# Side-chain changes in a minibinder designed against a bacterial DNA alkylation repair enzyme

The target was a DNA alkylation repair enzyme from Bacillus thermotolerans, or possibly one domain of it. The site was a mostly helical surface on which aromatic and aliphatic side chains lay among polar and charged ones.

Target sequence: MSWLSSLIVKKSWWDTIDVLSPRIIGDMFSRNNELIDLFADQWIEDENIWLQRSAILYQLYYKDKTDEERLFRYIVRRADSKEFFVQKAIGWALRQYAKTRPESVRDFVASHDLKPLSKREALKHLK

Starting minibinder sequence: MSDEMEERAREFFERLRRKAENGETPTEEDVAEFIELMTEMSSSDNPEVMKIILEIIQLFLKSQ

In silico complex, binder last:
Amino acid sequence: MSWLSSLIVKKSWWDTIDVLSPRIIGDMFSRNNELIDLFADQWIEDENIWLQRSAILYQLYYKDKTDEERLFRYIVRRADSKEFFVQKAIGWALRQYAKTRPESVRDFVASHDLKPLSKREALKHLK
Amino acid sequence: MSDEMEERAREFFERLRRKAENGETPTEEDVAEFIELMTEMSSSDNPEVMKIILEIIQLFLKSQ
């Protein structure tokens, strides 16, 4: 399928990789947890926001297999970020995880100082 | 015994790394080859293949 090649402008292929990354990266990490220590721990500390975002989102589809301690630790590490795409990733990760552990997410948001965008997105579907 | 997937991923990584050292950015062909690699290797259980793929992803993300 060369349609991805024909649609790739620098910005457009970023959108494609960003959508695929939680599935691809998350699947590899779930099959080899040592890679998390080698890559994701470094990514959350990196100055590059796309690496930070990947570290926040790799557990997006883990559901009840989510490592909650690590997810929350990464979010706290970047909770003060002024970057729109980091704030959006935090909101997305929490919104998705709330489908599995709504009370845990509610408690986390209540006990941490998240940016308004992140907080609003995290609570979007909670009652 | 060396996995053919591992060697292919390593060769692609080395080509991309050399481009980065020379100040070159990934081309559309490089991105297409990366997508092909990910499609073929997404089922691999070889940790070295996974590590190489993650390093390639890292290079692409840093090229911004």

The 64-residue binder met the target through helix 2, helix 3 and adjoining loop residues. All structures and outcomes described here were computed, and none was measured. Each mutant was compared with its parent, the best design at that point.

## 1. F34M, L54N, Q64N

The mutant carrying F34M, L54N and Q64N was predicted to bind far worse, and the starting design remained the parent. Binder L54, in helix 3, had occupied a hydrophobic patch formed by target I25, M28, F29, L35, F39 and W43. Binder F34 had touched target I17, and binder Q64 had hydrogen-bonded to target W14. The mutant could not be placed reliably. Burying a polar amide in the patch was a plausible cause, although the other changes may have contributed.

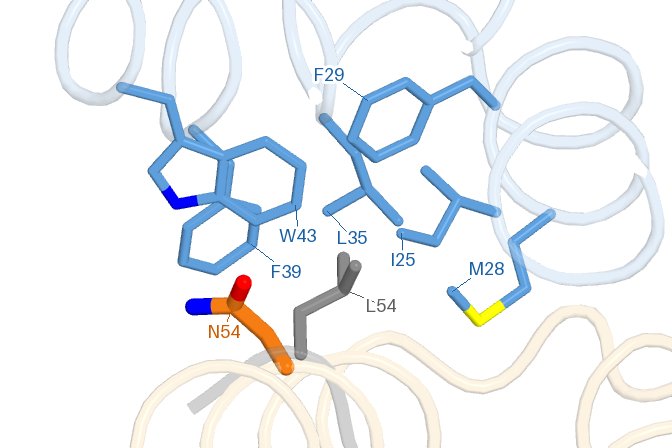
L54N beside target I25, M28, F29, L35, F39 and W43, with the old side chain in gray, the new one in orange and target residues in blue. Only one of the repeated predictions is pictured each time, with dashes for its possible hydrogen bonds; only those that persist from model to model count as bonds in the text.

## 2. L54E, Q58E, L61F

With L54E, Q58E and L61F, the modelled interface deteriorated severely, and the parent was kept. Binder Q58 had hydrogen-bonded to target W43, while binder L61 had rested against target W14, W50 and L51. No dependable arrangement emerged for the mutant. A carboxylate at binder position 54 would be costly to strip of water, which may account for much of the loss.

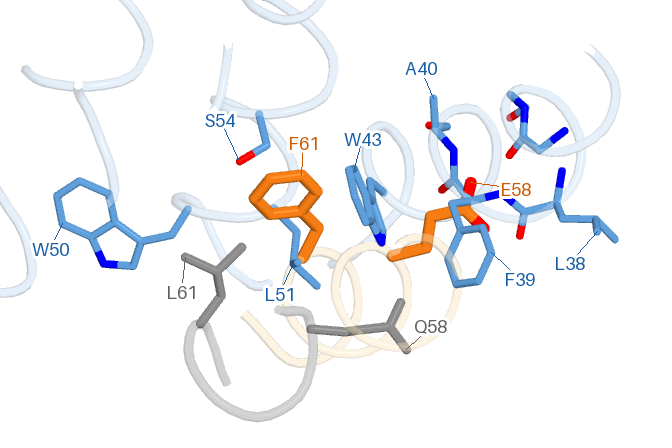
L61F and Q58E, overlaid on the parent's pose, near target F39, W43, W50, L51 and S54.

## 3. M38S, L54Q

Together, M38S and L54Q were predicted to be highly damaging and were discarded. Binder M38, in helix 2, had lain against target I24, so both changes replaced a nonpolar contact residue with a polar one. The mutant's position was uncertain, but it probably lost hydrophobic support from both helices at once.

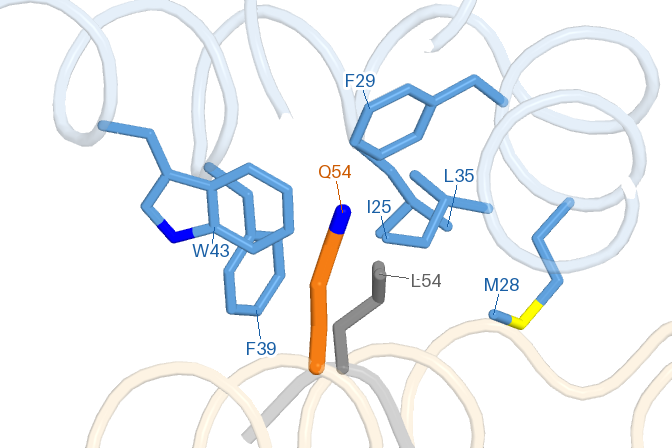
L54Q, superimposed on the parent's pose, among target I25, M28, F29, L35, F39 and W43.

## 4. V31A, I35V, K62D

V31A, I35V and K62D weakened the modelled interaction, leaving the parent in place. Binder V31 had touched target W13 and binder K62 target L51, whereas binder I35 had no consistent partner. The mutant's complex was too uncertain to interpret. Repulsion between the new aspartate and nearby target D46 was one possibility, and reduced packing from the smaller helix 2 side chains was another.

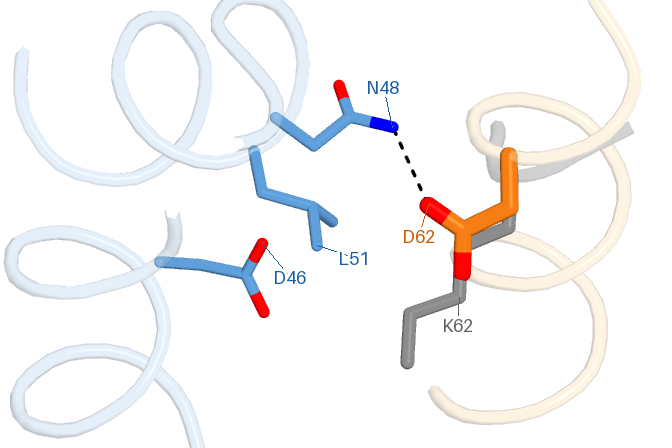
K62D with target D46, N48 and L51.

## 5. V31F, M50W, E55H

The combination of V31F, M50W and E55H was predicted to be deleterious and was not retained. Binder F31 reached beyond target W13 to T16 and I17, and binder H55 stayed against target F39. At binder position 50, tryptophan kept target R31 and L35 but exchanged M28 for the polar N32. A rigid ring may have fitted less well than flexible methionine, though that change was not isolated.

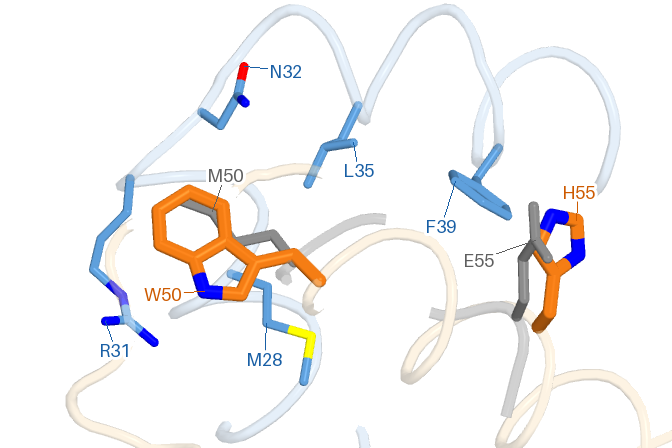
M50W and E55H alongside target M28, R31, N32, L35 and F39.

## 6. K62R, Q64R

With K62R and Q64R, the modelled interaction became stronger, and this mutant became the parent. Binder R62 retained the contact with target L51 and added a salt bridge to target D46. The terminal binder R64 gave up the hydrogen bond to target W14 but still lay against target W14 and W50, and it paired with target D18. Arginine probably suited both places because it could cover nonpolar surface while its guanidinium group reached a carboxylate.

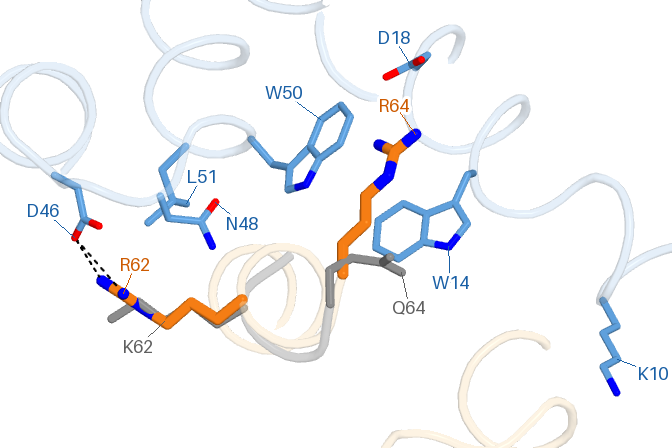
Q64R and K62R near target W14, D18, D46, W50 and L51.

## 7. Q58Y, R64M

Introducing Q58Y and R64M gave a mutant that was predicted to bind worse, so neither was kept. Binder Y58 still touched target L51 but lacked the hydrogen bond to target W43. Binder M64 spread over target W13, W14 and W50 and could not form the salt bridge to D18. The added nonpolar contact apparently did not make up for the lost polar ones.

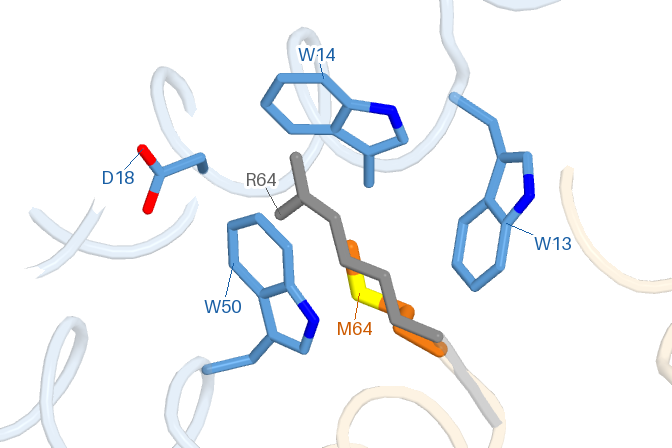
R64M with target W13, W14, D18 and W50.

## 8. L54D, Q58M

After L54D and Q58M, the modelled interaction was much weaker, and the parent stood. No reliable binding geometry was obtained. Aspartate would have put a short, charged side chain where binder L54 met the hydrophobic patch, and methionine lacked the amide with which binder Q58 bonded to target W43. Either could have contributed.

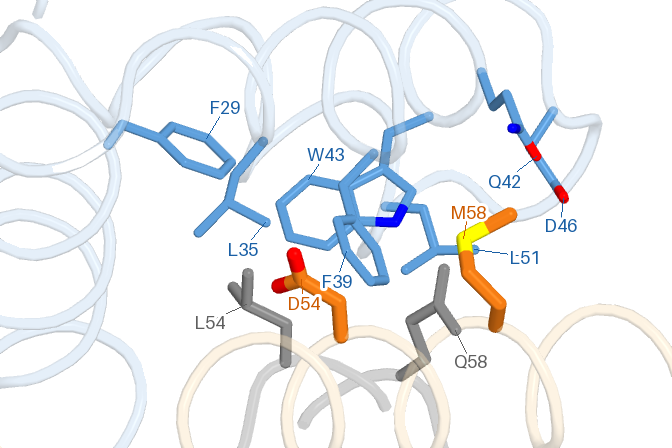
L54D and Q58M, laid onto the parent's pose, near target F29, L35, F39, W43 and L51.

## 9. S43P, I57F, L61Q

S43P, I57F and L61Q were jointly predicted to be advantageous, and all were carried forward. Binder I57 had touched only target I25, whereas the phenylalanine also reached target S21, W43 and S54. Binder Q61 preserved the packing against target W50 and L51, hydrogen-bonded to target S54 and made a backbone hydrogen bond to target N48.

There were losses too. In the binder's loop, P43 only grazed target R31, to which the serine had made a backbone hydrogen bond, and binder L54 lost touch with target M28. Fuller packing and the new polar contacts in helix 3 presumably outweighed these costs.

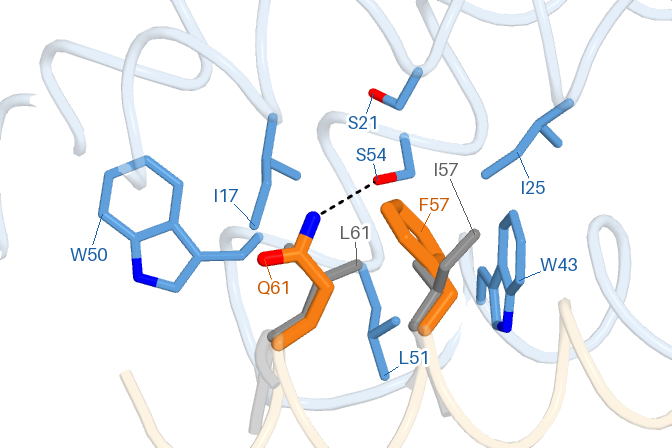
L61Q and I57F among target S21, I25, W43, W50, L51 and S54.

## 10. L54I, F57H

The L54I and F57H mutant was predicted to bind much worse and was dropped. Its placement on the target was unresolved. Isoleucine kept binder position 54 hydrophobic but branches closer to the backbone, while histidine put a smaller, more polar ring where binder F57 had met target I25 and W43. Shape at the first position, polarity at the second, or both may have been responsible.

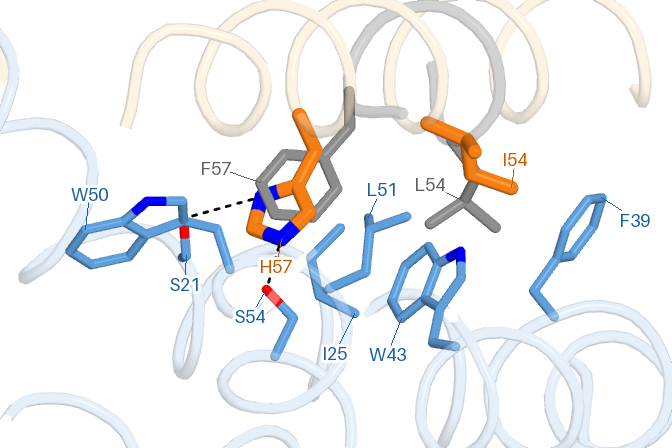
F57H and L54I with target S21, I25, F39, W43 and S54.

## 11. L54K, Q61R

Pairing L54K with Q61R was predicted to be strongly deleterious, and the parent was retained. The mutant had no trustworthy pose from which to read contacts. Lysine would have brought charge into the hydrophobic patch, and arginine may have been too long to reproduce the hydrogen bond from binder Q61 to target S54.

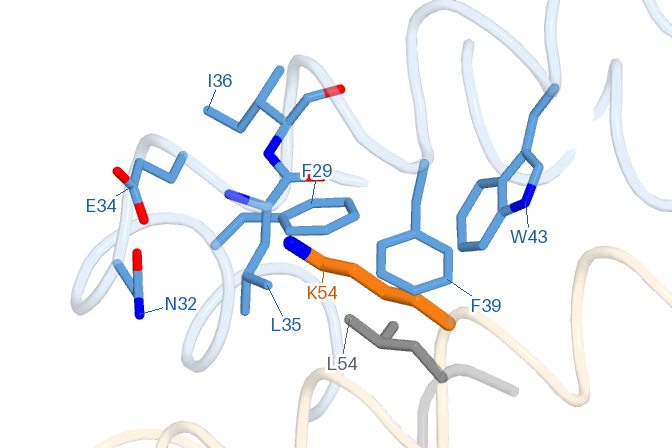
L54K, overlaid on the parent's pose, near target F29, L35, F39 and W43.

## 12. V31G, S42A

With V31G and S42A, the modelled interface improved, and both changes passed into the parent. Binder G31 kept only a marginal contact with target W13, against which the valine had packed. Binder A42, like the serine, touched target I24 and made a backbone hydrogen bond to target R31. The contacts did not explain the gain. Alanine may have steadied the end of helix 2, although glycine would ordinarily destabilize a helix.

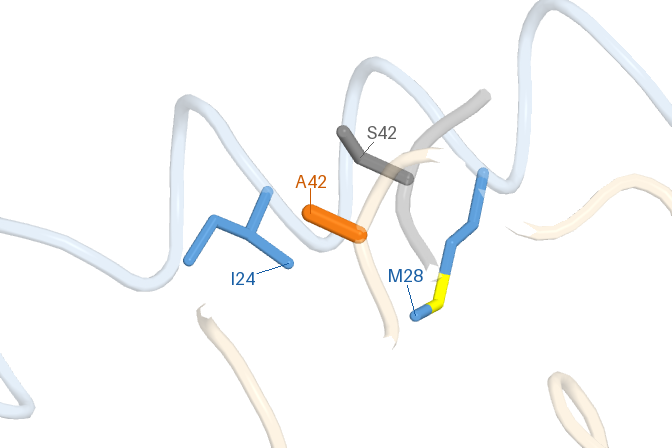
S42A beside target I24 and M28.

## 13. K51I, I52L, I56S

The mutant with K51I, I52L and I56S was predicted to bind better and became the parent. Binder K51 had contacted only target L35 in the preceding parent, whereas isoleucine met both target L35 and F39. Binder positions 52 and 56 had no persistent target contact before or after. Better coverage of the hydrophobic patch was the simplest explanation, but effects within the binder could not be excluded.

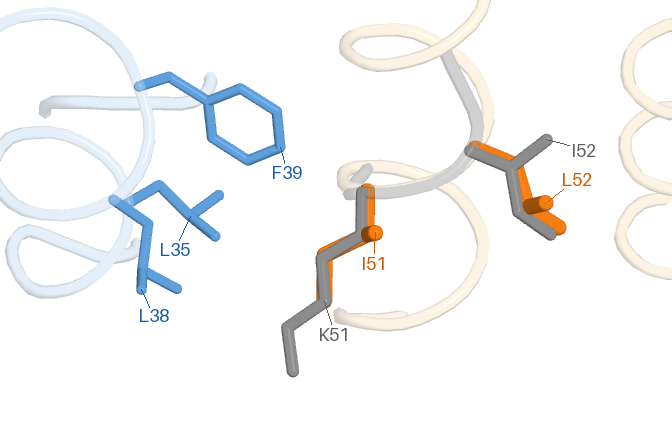
K51I and I52L with target L35, L38 and F39.

## 14. E14N, P47V

E14N with P47V was predicted to be neutral, so the parent was unchanged. Binder position 14, in helix 1, made no sustained contact with the target in either form. Binder P47 had brushed target N32, and valine brushed both N32 and L35. Such glancing contacts probably contributed little.

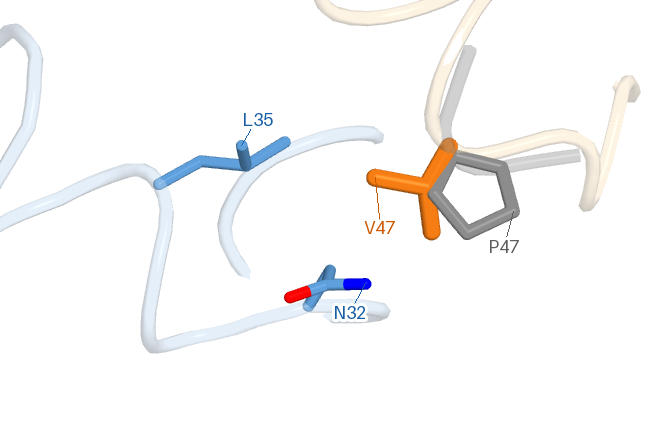
P47V near target N32 and L35.

## 15. T25G, E55Q

The changes T25G and E55Q were predicted to be tolerated, with no clear gain, and were not adopted. Binder loop position 25 had no regular target partner. Binder Q55 lay against target F39 as the glutamate had, suggesting that this contact did not depend on a negative charge.

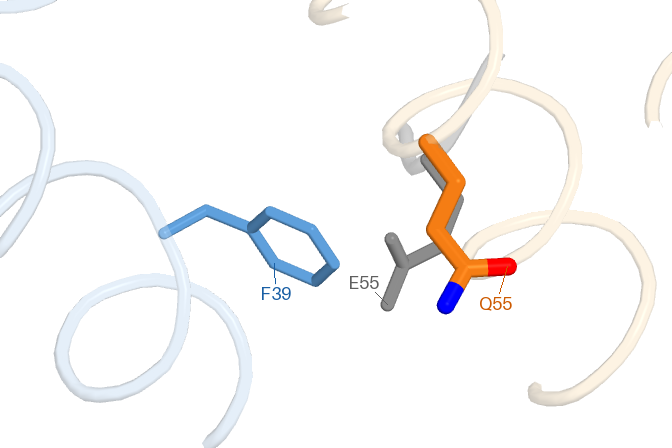
E55Q next to target F39.

## 16. E28F, R64Q

When E28F and R64Q were introduced, the modelled interface deteriorated, and both were set aside. Binder F28 added target V9 to the existing contact with W13. Binder Q64 remained against target W14 and W50 but lost the salt bridge to D18. Elsewhere, binder M38 shifted from target I17 to S21 and I24, and binder Q61 gained a hydrogen bond to the backbone of target W50. The lost charge pair may have outweighed these additions, although the shift in helix 2 contacts could also have mattered.

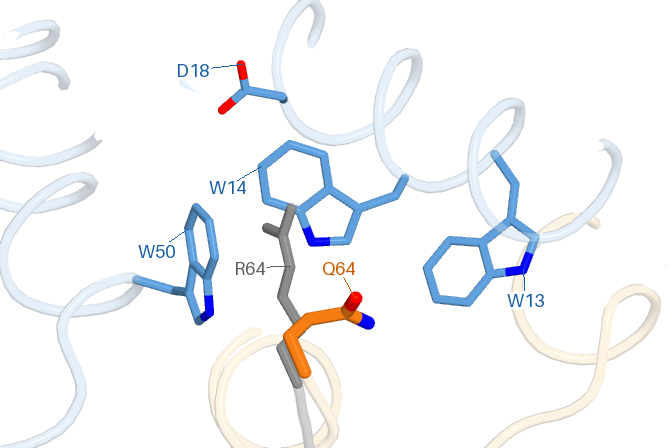
R64Q alongside target W13, W14, D18 and W50.

## 17. A32V, Q58Y, R64K

A32V, Q58Y and R64K made the modelled interaction weaker, and the parent was kept. Binder V32 gained a contact with target I8, as did binder M38 with target I24. However, binder Y58 touched target L51 in place of F39 and W43, forfeiting the hydrogen bond. Binder K64 stayed on target W14 and W50 without bridging to D18. Positive charge alone thus seemed insufficient for that bridge, perhaps because lysine has a shorter reach than arginine.

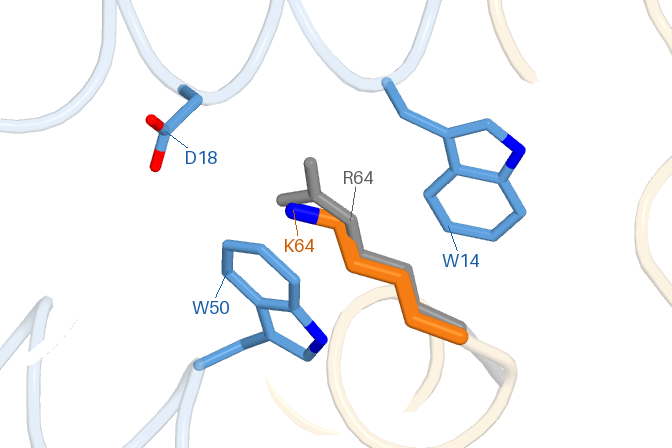
R64K with target W14, D18 and W50.

## 18. D45T, Q61P, R64D

The set D45T, Q61P and R64D was predicted to be severely damaging and was rejected. The mutant found no well-defined position on the target. The changes removed the charges that had paired binder D45 with target R31 and binder R64 with target D18, and may have introduced repulsion at the latter. Proline could also have distorted helix 3, and its side chain could not hydrogen-bond to target S54.

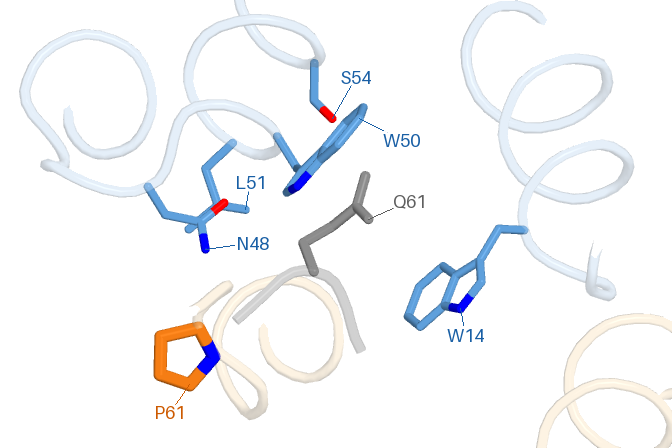
Q61P, superimposed on the parent's pose, near target W14, N48, W50, L51 and S54.

## The resulting design and the target's preferences

Mutant 13 was the best design overall. It carried V31G, S42A, S43P, K51I, I52L, I56S, I57F, L61Q, K62R and Q64R, had a confidently modelled interface and was predicted to bind far better than the starting design.

Final sequence: MSDEMEERAREFFERLRRKAENGETPTEEDGAEFIELMTEMAPSDNPEVMILILESFQLFQRSR

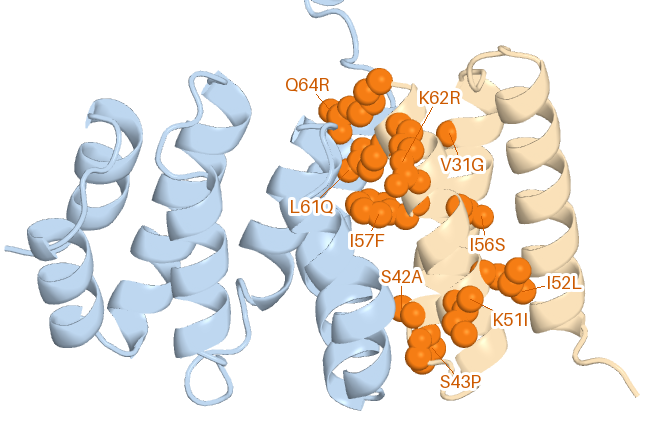
The whole final complex, with the target in pale blue, the binder in pale orange and the side chains that differ from the start as orange spheres.

Because changes always came in groups, preferences at single positions remained inferences. The predictions favored a hydrophobic face on binder helix 3: leucine at 54 against target I25, F29, L35, F39 and W43, flanked by isoleucine at 51, phenylalanine at 57 and methionine at 50. Beside this face they favored glutamines at binder positions 58 and 61, hydrogen-bonded to target W43 and S54, and arginines at 62 and 64, paired with target D46 and D18. Binder F34, I35 and M38 added nonpolar cover over target I17, while binder D45 and the nearby backbone held target R31.

The predictions disfavored every mutant that replaced binder L54, whether with a polar, charged or differently branched residue. They also argued against tyrosine at binder position 58, arginine or proline at 61, acidic residues at 62 or 64, and extra packing gained at the expense of an existing hydrogen bond to target W43 or salt bridge to target D18.